The binder covers a patch of small ribosomal subunit protein uS5, from bacteria, where strands run alongside a helix and neighboring loops. This surface mixes hydrophobic side chains with acidic and basic ones.

Target sequence: MRRMIRKNTRIKDEFDSKLLDLARVSHTRAGGKKIRFRAVMVIGNKKGKVGVASASGLDVAAAIGKATRLAKKKAIEVPTINETIPHEVFAKFSSAKVLLKPQKKGRGLVAGGTVRVICSLAGIKNISSKVLGTTRNKLNNAMAVIKALKQLKTRN

Starting minibinder, 68 residues: QDKIEEKYLKYIEARFIELYQNPSKEAVKKFLRKAEEFKSKVTNPEYIEEFDAYEKEAKKILEKLEKQ

Co-folded model of the target and the binder:
Amino acid sequence: MRRMIRKNTRIKDEFDSKLLDLARVSHTRAGGKKIRFRAVMVIGNKKGKVGVASASGLDVAAAIGKATRLAKKKAIEVPTINETIPHEVFAKFSSAKVLLKPQKKGRGLVAGGTVRVICSLAGIKNISSKVLGTTRNKLNNAMAVIKALKQLKTRN
Amino acid sequence: QDKIEEKYLKYIEARFIELYQNPSKEAVKKFLRKAEEFKSKVTNPEYIEEFDAYEKEAKKILEKLEKQ
């Protein structure tokens, strides 16, 4: 019996990630000003699982790492039918409003910005959207998308 | 004034997000050159610290790429 060859093979992570937003936040405390970074991360496996979270840290890497871990913990399953969502959904989160509509195969992601990132990482290949709110808050827009995706039901 | 210097910082933040998502040695070097250019025009010491923080993070990316 030959001894098994030990390979330095990495098991591919289940999730890909995207940094959606990065900002600085400051806290004033006794003894001086403290600067932290806040990151908004989207993670997904392109097979129906997607998550969004924000977190802060003393440097960018810390904020991203924490937000990534939290996004994985909060990940949801998104039902898809024929590479699209099963039905139209609408959601609000704060002043963010989003409408998601199923699309025929071949139409692609007819969406921009935050919606595009989340749907891509969720593995939704055909979808359209309208962002009906006026907010530029990327976290709130992302949370509205997640809220809409949570409402999806499978019916045949 | 401070509003102009804040715009320089916002520009660098957007460029860092792009760098983080698609890292390469050339992208890091381009980012660092731009950051130093804008930092030389900034007088607010708090904004100088922010440029320094982004430069430090970009250099960490470069070090990681050079180990490959």

Every structure and binding outcome here is computed rather than measured. Each candidate applies script-chosen substitutions to the baseline, the best binder so far.

## Candidate 1: I17Y+E50R+E57D

Set against the baseline, I17Y+E50R+E57D is predicted to bind less well. It puts an aromatic ring on the binder's helix 1, while reversing one charge and shortening an acidic side chain on helix 3. Neither this variant nor the starting design can be placed reliably on the target, so contacts cannot explain the loss.

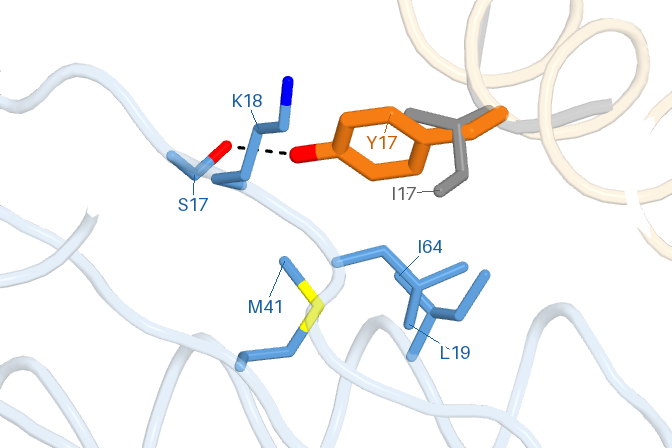
I17Y near target Ser17, Lys18, Leu19, Met41 and Ile64, with the old binder overlaid on the new pose (old side chain gray, new orange, target residues blue). Dashes in these pictures mark polar contacts in a single prediction; only those that persist from model to model count as bonds in the text.

## Candidate 2: I17A+Y54G

The prediction classes I17A+Y54G as affinity-reducing. Both substitutions strip hydrophobic bulk from the binder, on helices 1 and 3 respectively, and glycine tends to loosen a helix. Either could matter, but the binding geometry remains uncertain.

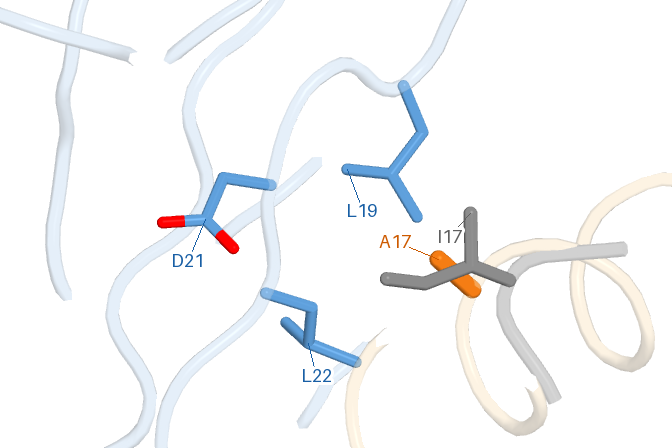
I17A beside target Leu19, Asp21 and Leu22.

## Candidate 3: F16W+I17T+Y20F

For F16W+I17T+Y20F, the computed outcome is negative for binding. On the binder's helix 1, one ring grows, an isoleucine turns polar and a tyrosine loses its hydroxyl. There are no dependable contacts to say which change hurts.

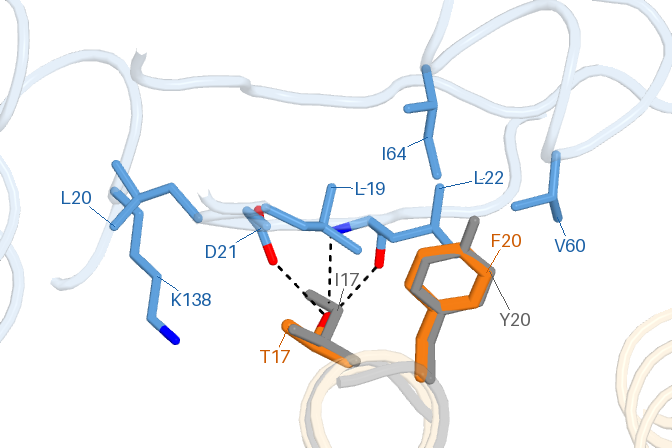
Y20F and I17T near target Leu19, Leu20, Asp21, Leu22, Val60, Ile64 and Lys138, with the old binder overlaid on the new pose.

## Candidate 4: E13Q+E49D+E57R

With E13Q+E49D+E57R, the binder is expected to bind less tightly. Its helix 1 loses a negative charge, while on helix 3 one acid shortens and another becomes basic. The interface is still undefined, leaving the cause open.

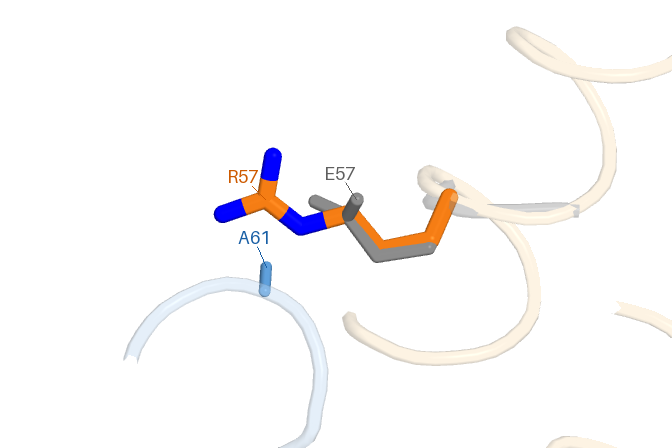
E57R near target Ala61, with the old binder overlaid on the new pose.

## Candidate 5: Y20D+K60N

Y20D+K60N is predicted to be unfavorable for binding. The binder trades a ring on helix 1 for a small acid and loses a positive charge on helix 3. Aspartate is costly to bury, though without a settled pose that explanation is only a guess.

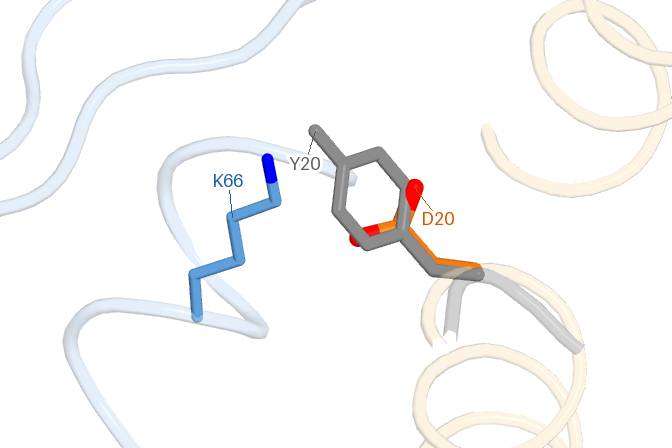
Y20D near target Lys66, with the old binder overlaid on the new pose.

## Candidate 6: E13G+F16L+E57S

In predicted binding, E13G+F16L+E57S is about level with the baseline. It does adopt a defined pose: binder Leu16 on helix 1 and Ser57 on helix 3 both rest against target Val60, while binder Gly13 has no lasting contact. These contacts bring no clear gain, so the starting design stays.

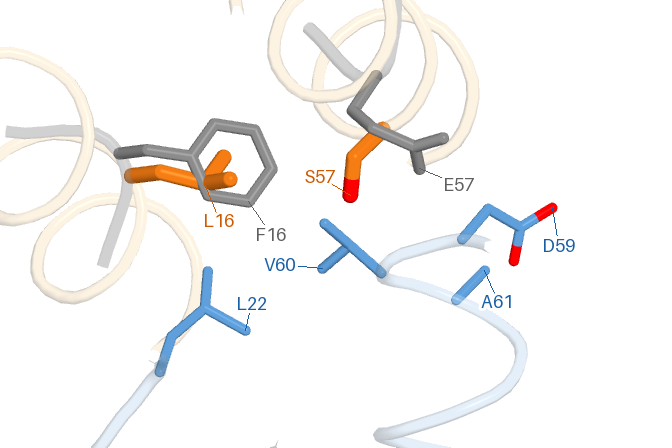
E57S and F16L with target Leu22, Asp59, Val60 and Ala61.

## Candidate 7: I17P+Y54F

I17P+Y54F is modelled as roughly affinity-neutral. Proline removes a backbone hydrogen bond donor from the binder's helix 1, and phenylalanine keeps the helix 3 ring without its hydroxyl. Neither design docks convincingly, so the tie says little about tolerance, and the baseline is unchanged.

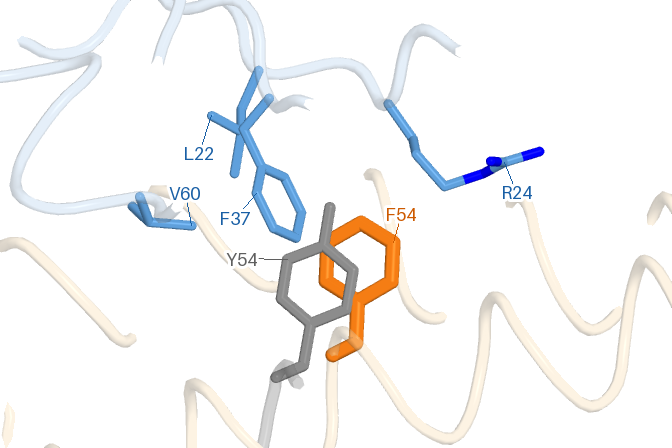
Y54F among target Leu22, Arg24, Phe37 and Val60.

## Candidate 8: E13W+F16P

The computed effect of E13W+F16P is positive for binding, and it becomes the baseline. The binder now settles into a defined position, with Trp13 on its helix 1 lying against target Asp21 and its Pro16 grazing target Leu22.

Removing a glutamate near target Asp21 may relieve repulsion, and proline may reshape the helix. Earlier candidates also removed that charge without a gain, however, and neither substitution is tested alone.

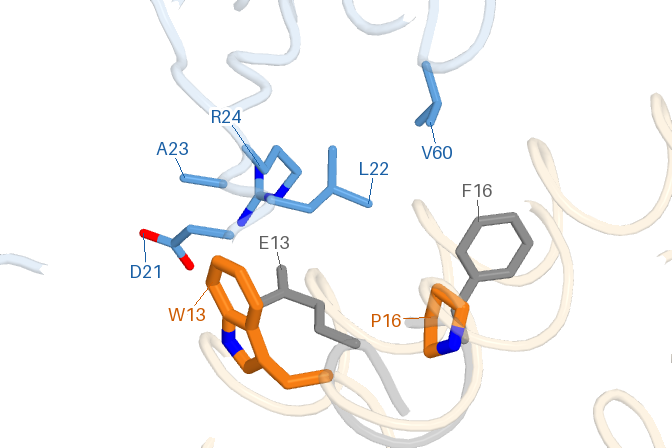
E13W and F16P with target Asp21, Leu22, Ala23, Arg24 and Val60.

## Candidate 9: E57S

With E57S, the binder is expected to bind far less tightly. In the baseline, binder Glu57 on helix 3 sits against target Phe37, Asp59 and Val60 and hydrogen bonds to the Val60 backbone, despite the like charge on Asp59. With serine, the defined pose disappears.

Serine is probably too short to preserve those contacts. The same substitution was part of a tie in candidate 6, so its cost seems to depend on having this interface to lose.

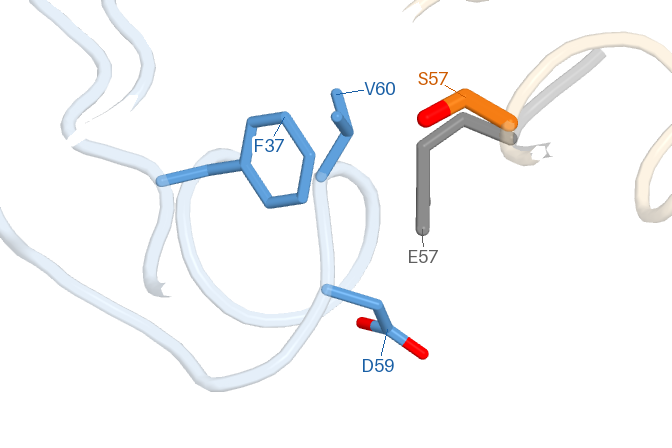
E57S near target Phe37, Asp59 and Val60, with the variant overlaid on the baseline pose.

## Candidate 10: E50Q+E57K

E50Q+E57K is predicted to be strongly unfavorable for binding. Binder Glu50, on helix 3, had formed a salt bridge with target Arg24, which neutral glutamine cannot do. Binder Lys57 might seem a good partner for target Asp59, but its side chain cannot accept a backbone hydrogen bond as glutamate can. Either change could explain why the variant has no reliable placement.

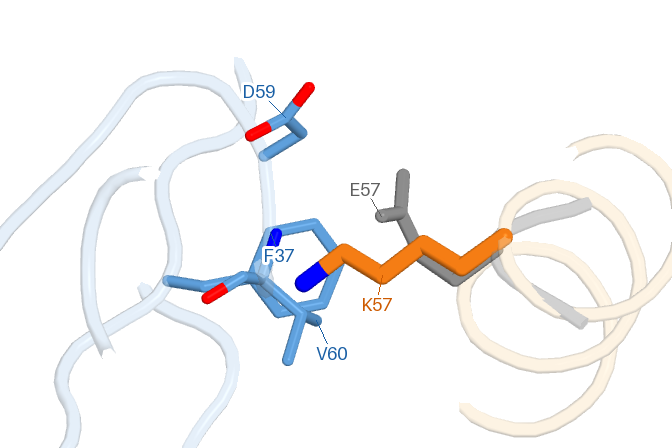
E57K near target Phe37, Asp59 and Val60, with the variant overlaid on the baseline pose.

## Candidate 11: Y20K+E50D+K60A

Against the baseline, Y20K+E50D+K60A shows far inferior predicted binding. Binder Tyr20 had covered target Val60 and Ile64, a hydrophobic spot that probably suits lysine poorly. Binder Asp50 has less reach toward target Arg24, and the binder's Lys60 had only brushed target Asp59. No trustworthy pose survives to separate these effects.

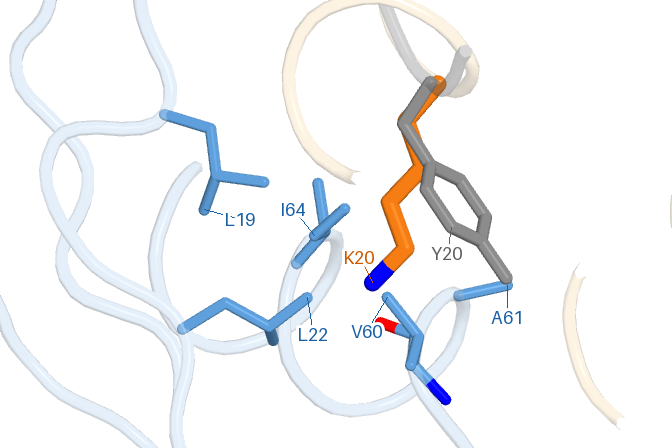
Y20K near target Leu19, Leu22, Val60, Ala61 and Ile64, with the variant overlaid on the baseline pose.

## Candidate 12: W13R+Y20F+E49Q

W13R+Y20F+E49Q is computed to be affinity-reducing. It alters three engaged binder residues: Trp13 against target Asp21, Tyr20 against target Val60 and Ile64, and Glu49, salt-bridged to target Arg24 and Lys33. Losing those bridges is a plausible cost, but the variant's own contacts are unresolved.

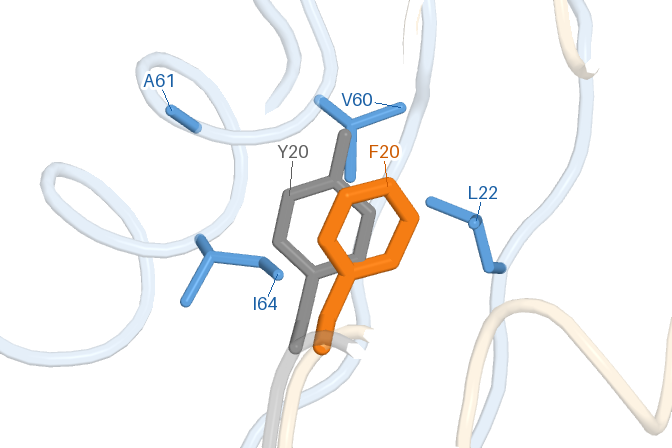
Y20F with target Leu22, Val60, Ala61 and Ile64.

## Candidate 13: Q21N

For Q21N, the computed outcome is strongly positive for binding, and it is carried forward. Binder Gln21, on helix 1, had leaned on target Lys18 and hydrogen bonded to the backbone of target Ser17. Asparagine bonds to the backbone of target Leu19 instead, and nestles against both Lys18 and Leu19. Binder Tyr20 also gains contact with that leucine.

The amide is the same, on a side chain one carbon shorter. That shorter reach seems to fit the helix more snugly against the target strand.

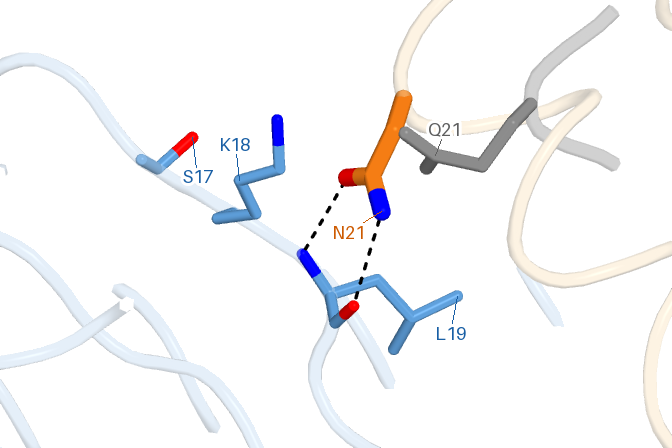
Q21N beside target Ser17, Lys18 and Leu19.

## Candidate 14: K3E+W13R+Y47N

With K3E+W13R+Y47N, the binder is expected to bind more tightly, and all three substitutions join the baseline. None of the replaced residues, including Trp13 by now, had steady contact with the target. Binder Asn47 on helix 3 adds a hydrogen bond to target Arg24. Binder Arg13 lies near that same positive charge, hardly an obvious benefit, and binder Glu3 stays unengaged.

The pose also shifts. Binder Asn21 gains a backbone hydrogen bond with target Lys18, and binder Glu46 and Glu49 meet target Ile35. In exchange, binder Tyr20 leaves target Val60, binder Glu57 leaves target Phe37, and binder Tyr54 loses its bond to the target's Arg24 backbone. The gain may reflect the whole rearrangement.

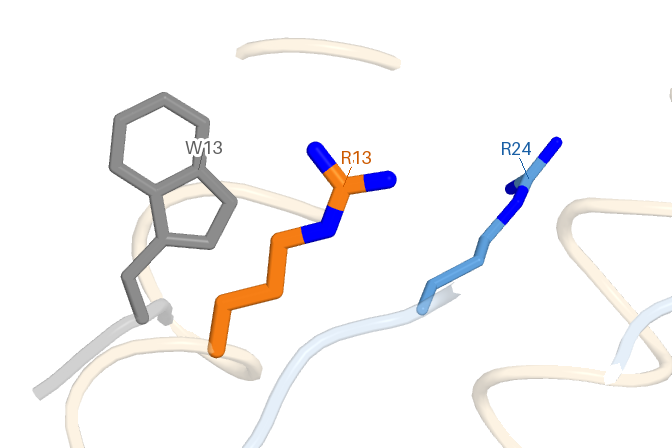
W13R beside target Arg24.

## Candidate 15: I17L+E49F+K60F

I17L+E49F+K60F is modelled as unfavorable for binding. Binder Leu17 keeps isoleucine's contacts with target Leu19 and Asp21 and adds Leu20, while binder Phe49 reaches target Phe37 as well as Ile35. Binder Phe60 loses lysine's light touch on target Ala61.

Elsewhere, binder Pro16 meets target Leu22 and binder Tyr20 hydrogen bonds to target Ser17. The added contacts do not explain the loss, though leaving a hydrophobic ring without a partner may contribute.

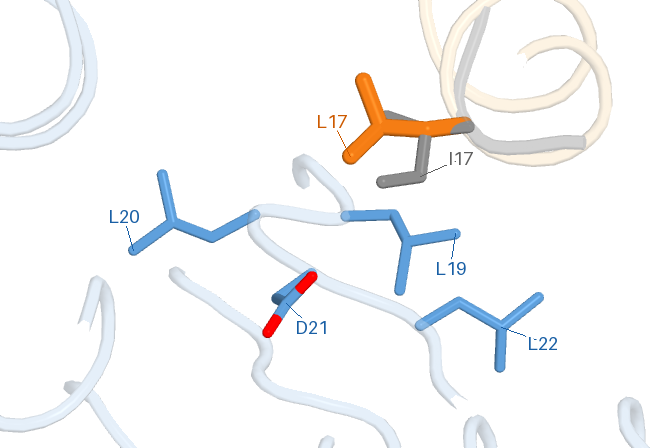
I17L with target Leu19, Leu20, Asp21 and Leu22.

## Candidate 16: N21Y+E46T

Compared with the baseline, N21Y+E46T is predicted to bind far worse. Binder Asn21 had packed and hydrogen bonded along target Lys18 and Leu19, where a bulky ring probably cannot copy its fit. Binder Glu46 had touched target Lys33 and Ile35 and made a salt bridge with Arg24, which threonine cannot form. The variant no longer docks in a defined way.

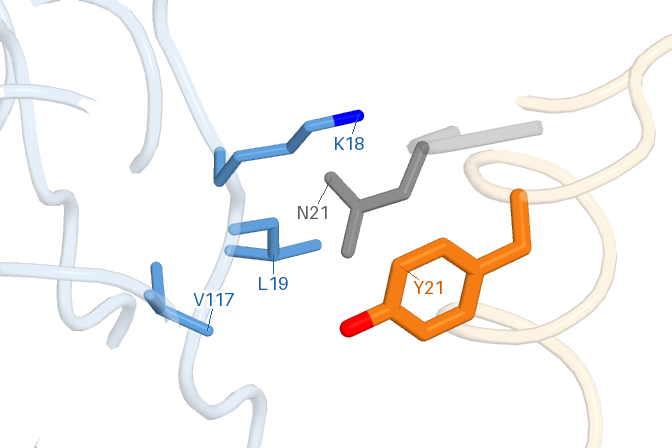
N21Y near target Lys18, Leu19 and Val117, with the variant overlaid on the baseline pose.

## Candidate 17: E46L+E49Q+A53G

The prediction classes E46L+E49Q+A53G as affinity-enhancing, making it the baseline. All three sit on the binder's helix 3. Binder Leu46 gives up the salt bridge to target Arg24 but still lies against Lys33 and Ile35, whose hydrocarbon portions should suit leucine. Binder Gln49 stays against target Ile35 and adds hydrogen bonds to the backbone of Lys33 and Ile35, plausibly because an amide can donate as well as accept.

Binder Gly53 only skims target Phe37 and Val60, where alanine had rested on Phe37, and binder Tyr54 loses target Val60. The new bonds may outweigh these losses, but no substitution is isolated, and E49Q was also in candidate 12, which lost before the pose shifted.

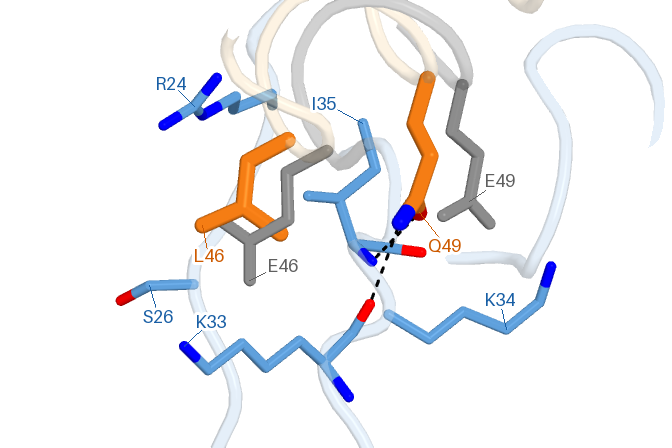
E46L and E49Q with target Arg24, Ser26, Lys33, Lys34 and Ile35.

## Candidate 18: Y20F+E50T+K60Q

Y20F+E50T+K60Q comes out negative for computed binding. Binder Phe20 keeps target Leu19 and Ile64 and adds Met41, and binder Ile17 gains target Leu22. Binder Arg13 also moves clear of target Arg24. However, binder Thr50, though still against Arg24, offers a hydrogen bond in place of a salt bridge, and binder Gln60 only grazes target Ala61, where lysine had packed. The lost charge pair is a plausible cause.

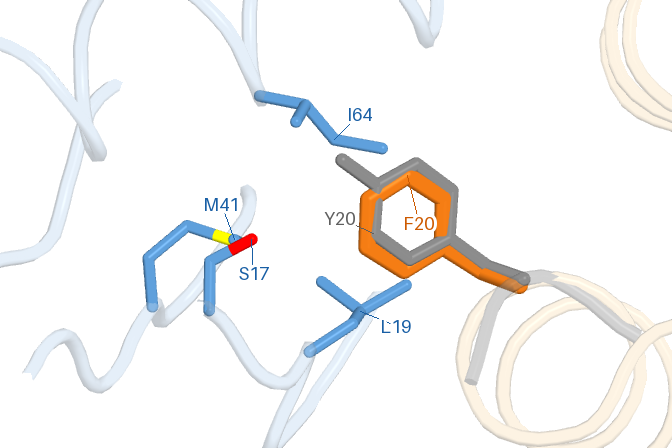
Y20F with target Ser17, Leu19, Met41 and Ile64.

## Candidate 19: Y20F+N21F+N22T

With Y20F+N21F+N22T, the binder is expected to bind much less tightly. Binder Tyr20 had covered target Leu19 and Ile64, and Asn22, in the binder's adjoining loop, had just brushed target Lys18. The Phe21 side chain cannot replace the binder's hydrogen bond to the target's Leu19 backbone. As in candidate 16, a ring here accompanies loss of a defined pose, which points to this position without proving it responsible.

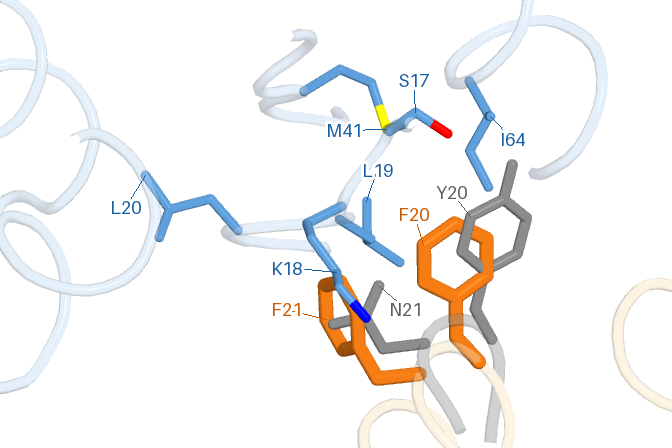
N21F and Y20F near target Ser17, Lys18, Leu19, Leu20, Met41 and Ile64, with the variant overlaid on the baseline pose.

## What uS5 wants from a binder

The best design is candidate 17, which carries K3E+E13R+F16P+Q21N+E46L+Y47N+E49Q+A53G relative to the start. It is predicted to bind far better than the starting design, through a well-defined interface.

Final sequence: QDEIEEKYLKYIRARPIELYNNPSKEAVKKFLRKAEEFKSKVTNPLNIQEFDGYEKEAKKILEKLEKQ

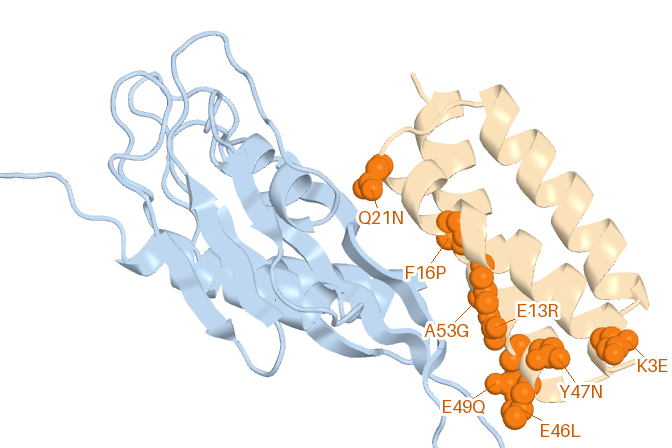
The final complex, with the target pale blue, the binder pale orange and side chains that differ from the start as orange spheres.

On the binder's helix 1, the predictions favor a short amide at position 21, bonded to the backbone of target Leu19. This is the only gain traced to a single substitution. Beside it they favor hydrophobic bulk, with binder Ile17 on target Leu19 and Asp21, and binder Tyr20 on target Leu19 and Ile64.

On helix 3, they favor meeting target Arg24 with an acid at binder position 50 and an amide at 47. The target's Lys33 to Ile35 loop takes a hydrophobic residue at binder position 46 and a backbone-bonding amide at 49. Further along, binder Tyr54 covers target Leu22 and Phe37, binder Lys56 pairs with target Asp59, and binder Glu57 and Lys60 rest on target Val60 and Ala61 respectively.

The predictions argue against shortening binder Glu57 to serine once the interface has formed. With less certainty, since these changes came in groups, they also disfavor a ring at binder position 21, a charge or phenylalanine at 20, and replacing Glu50. Extra hydrophobic contact does not ensure better predicted binding here, where well-placed hydrogen bonds and charge pairs appear to matter at least as much.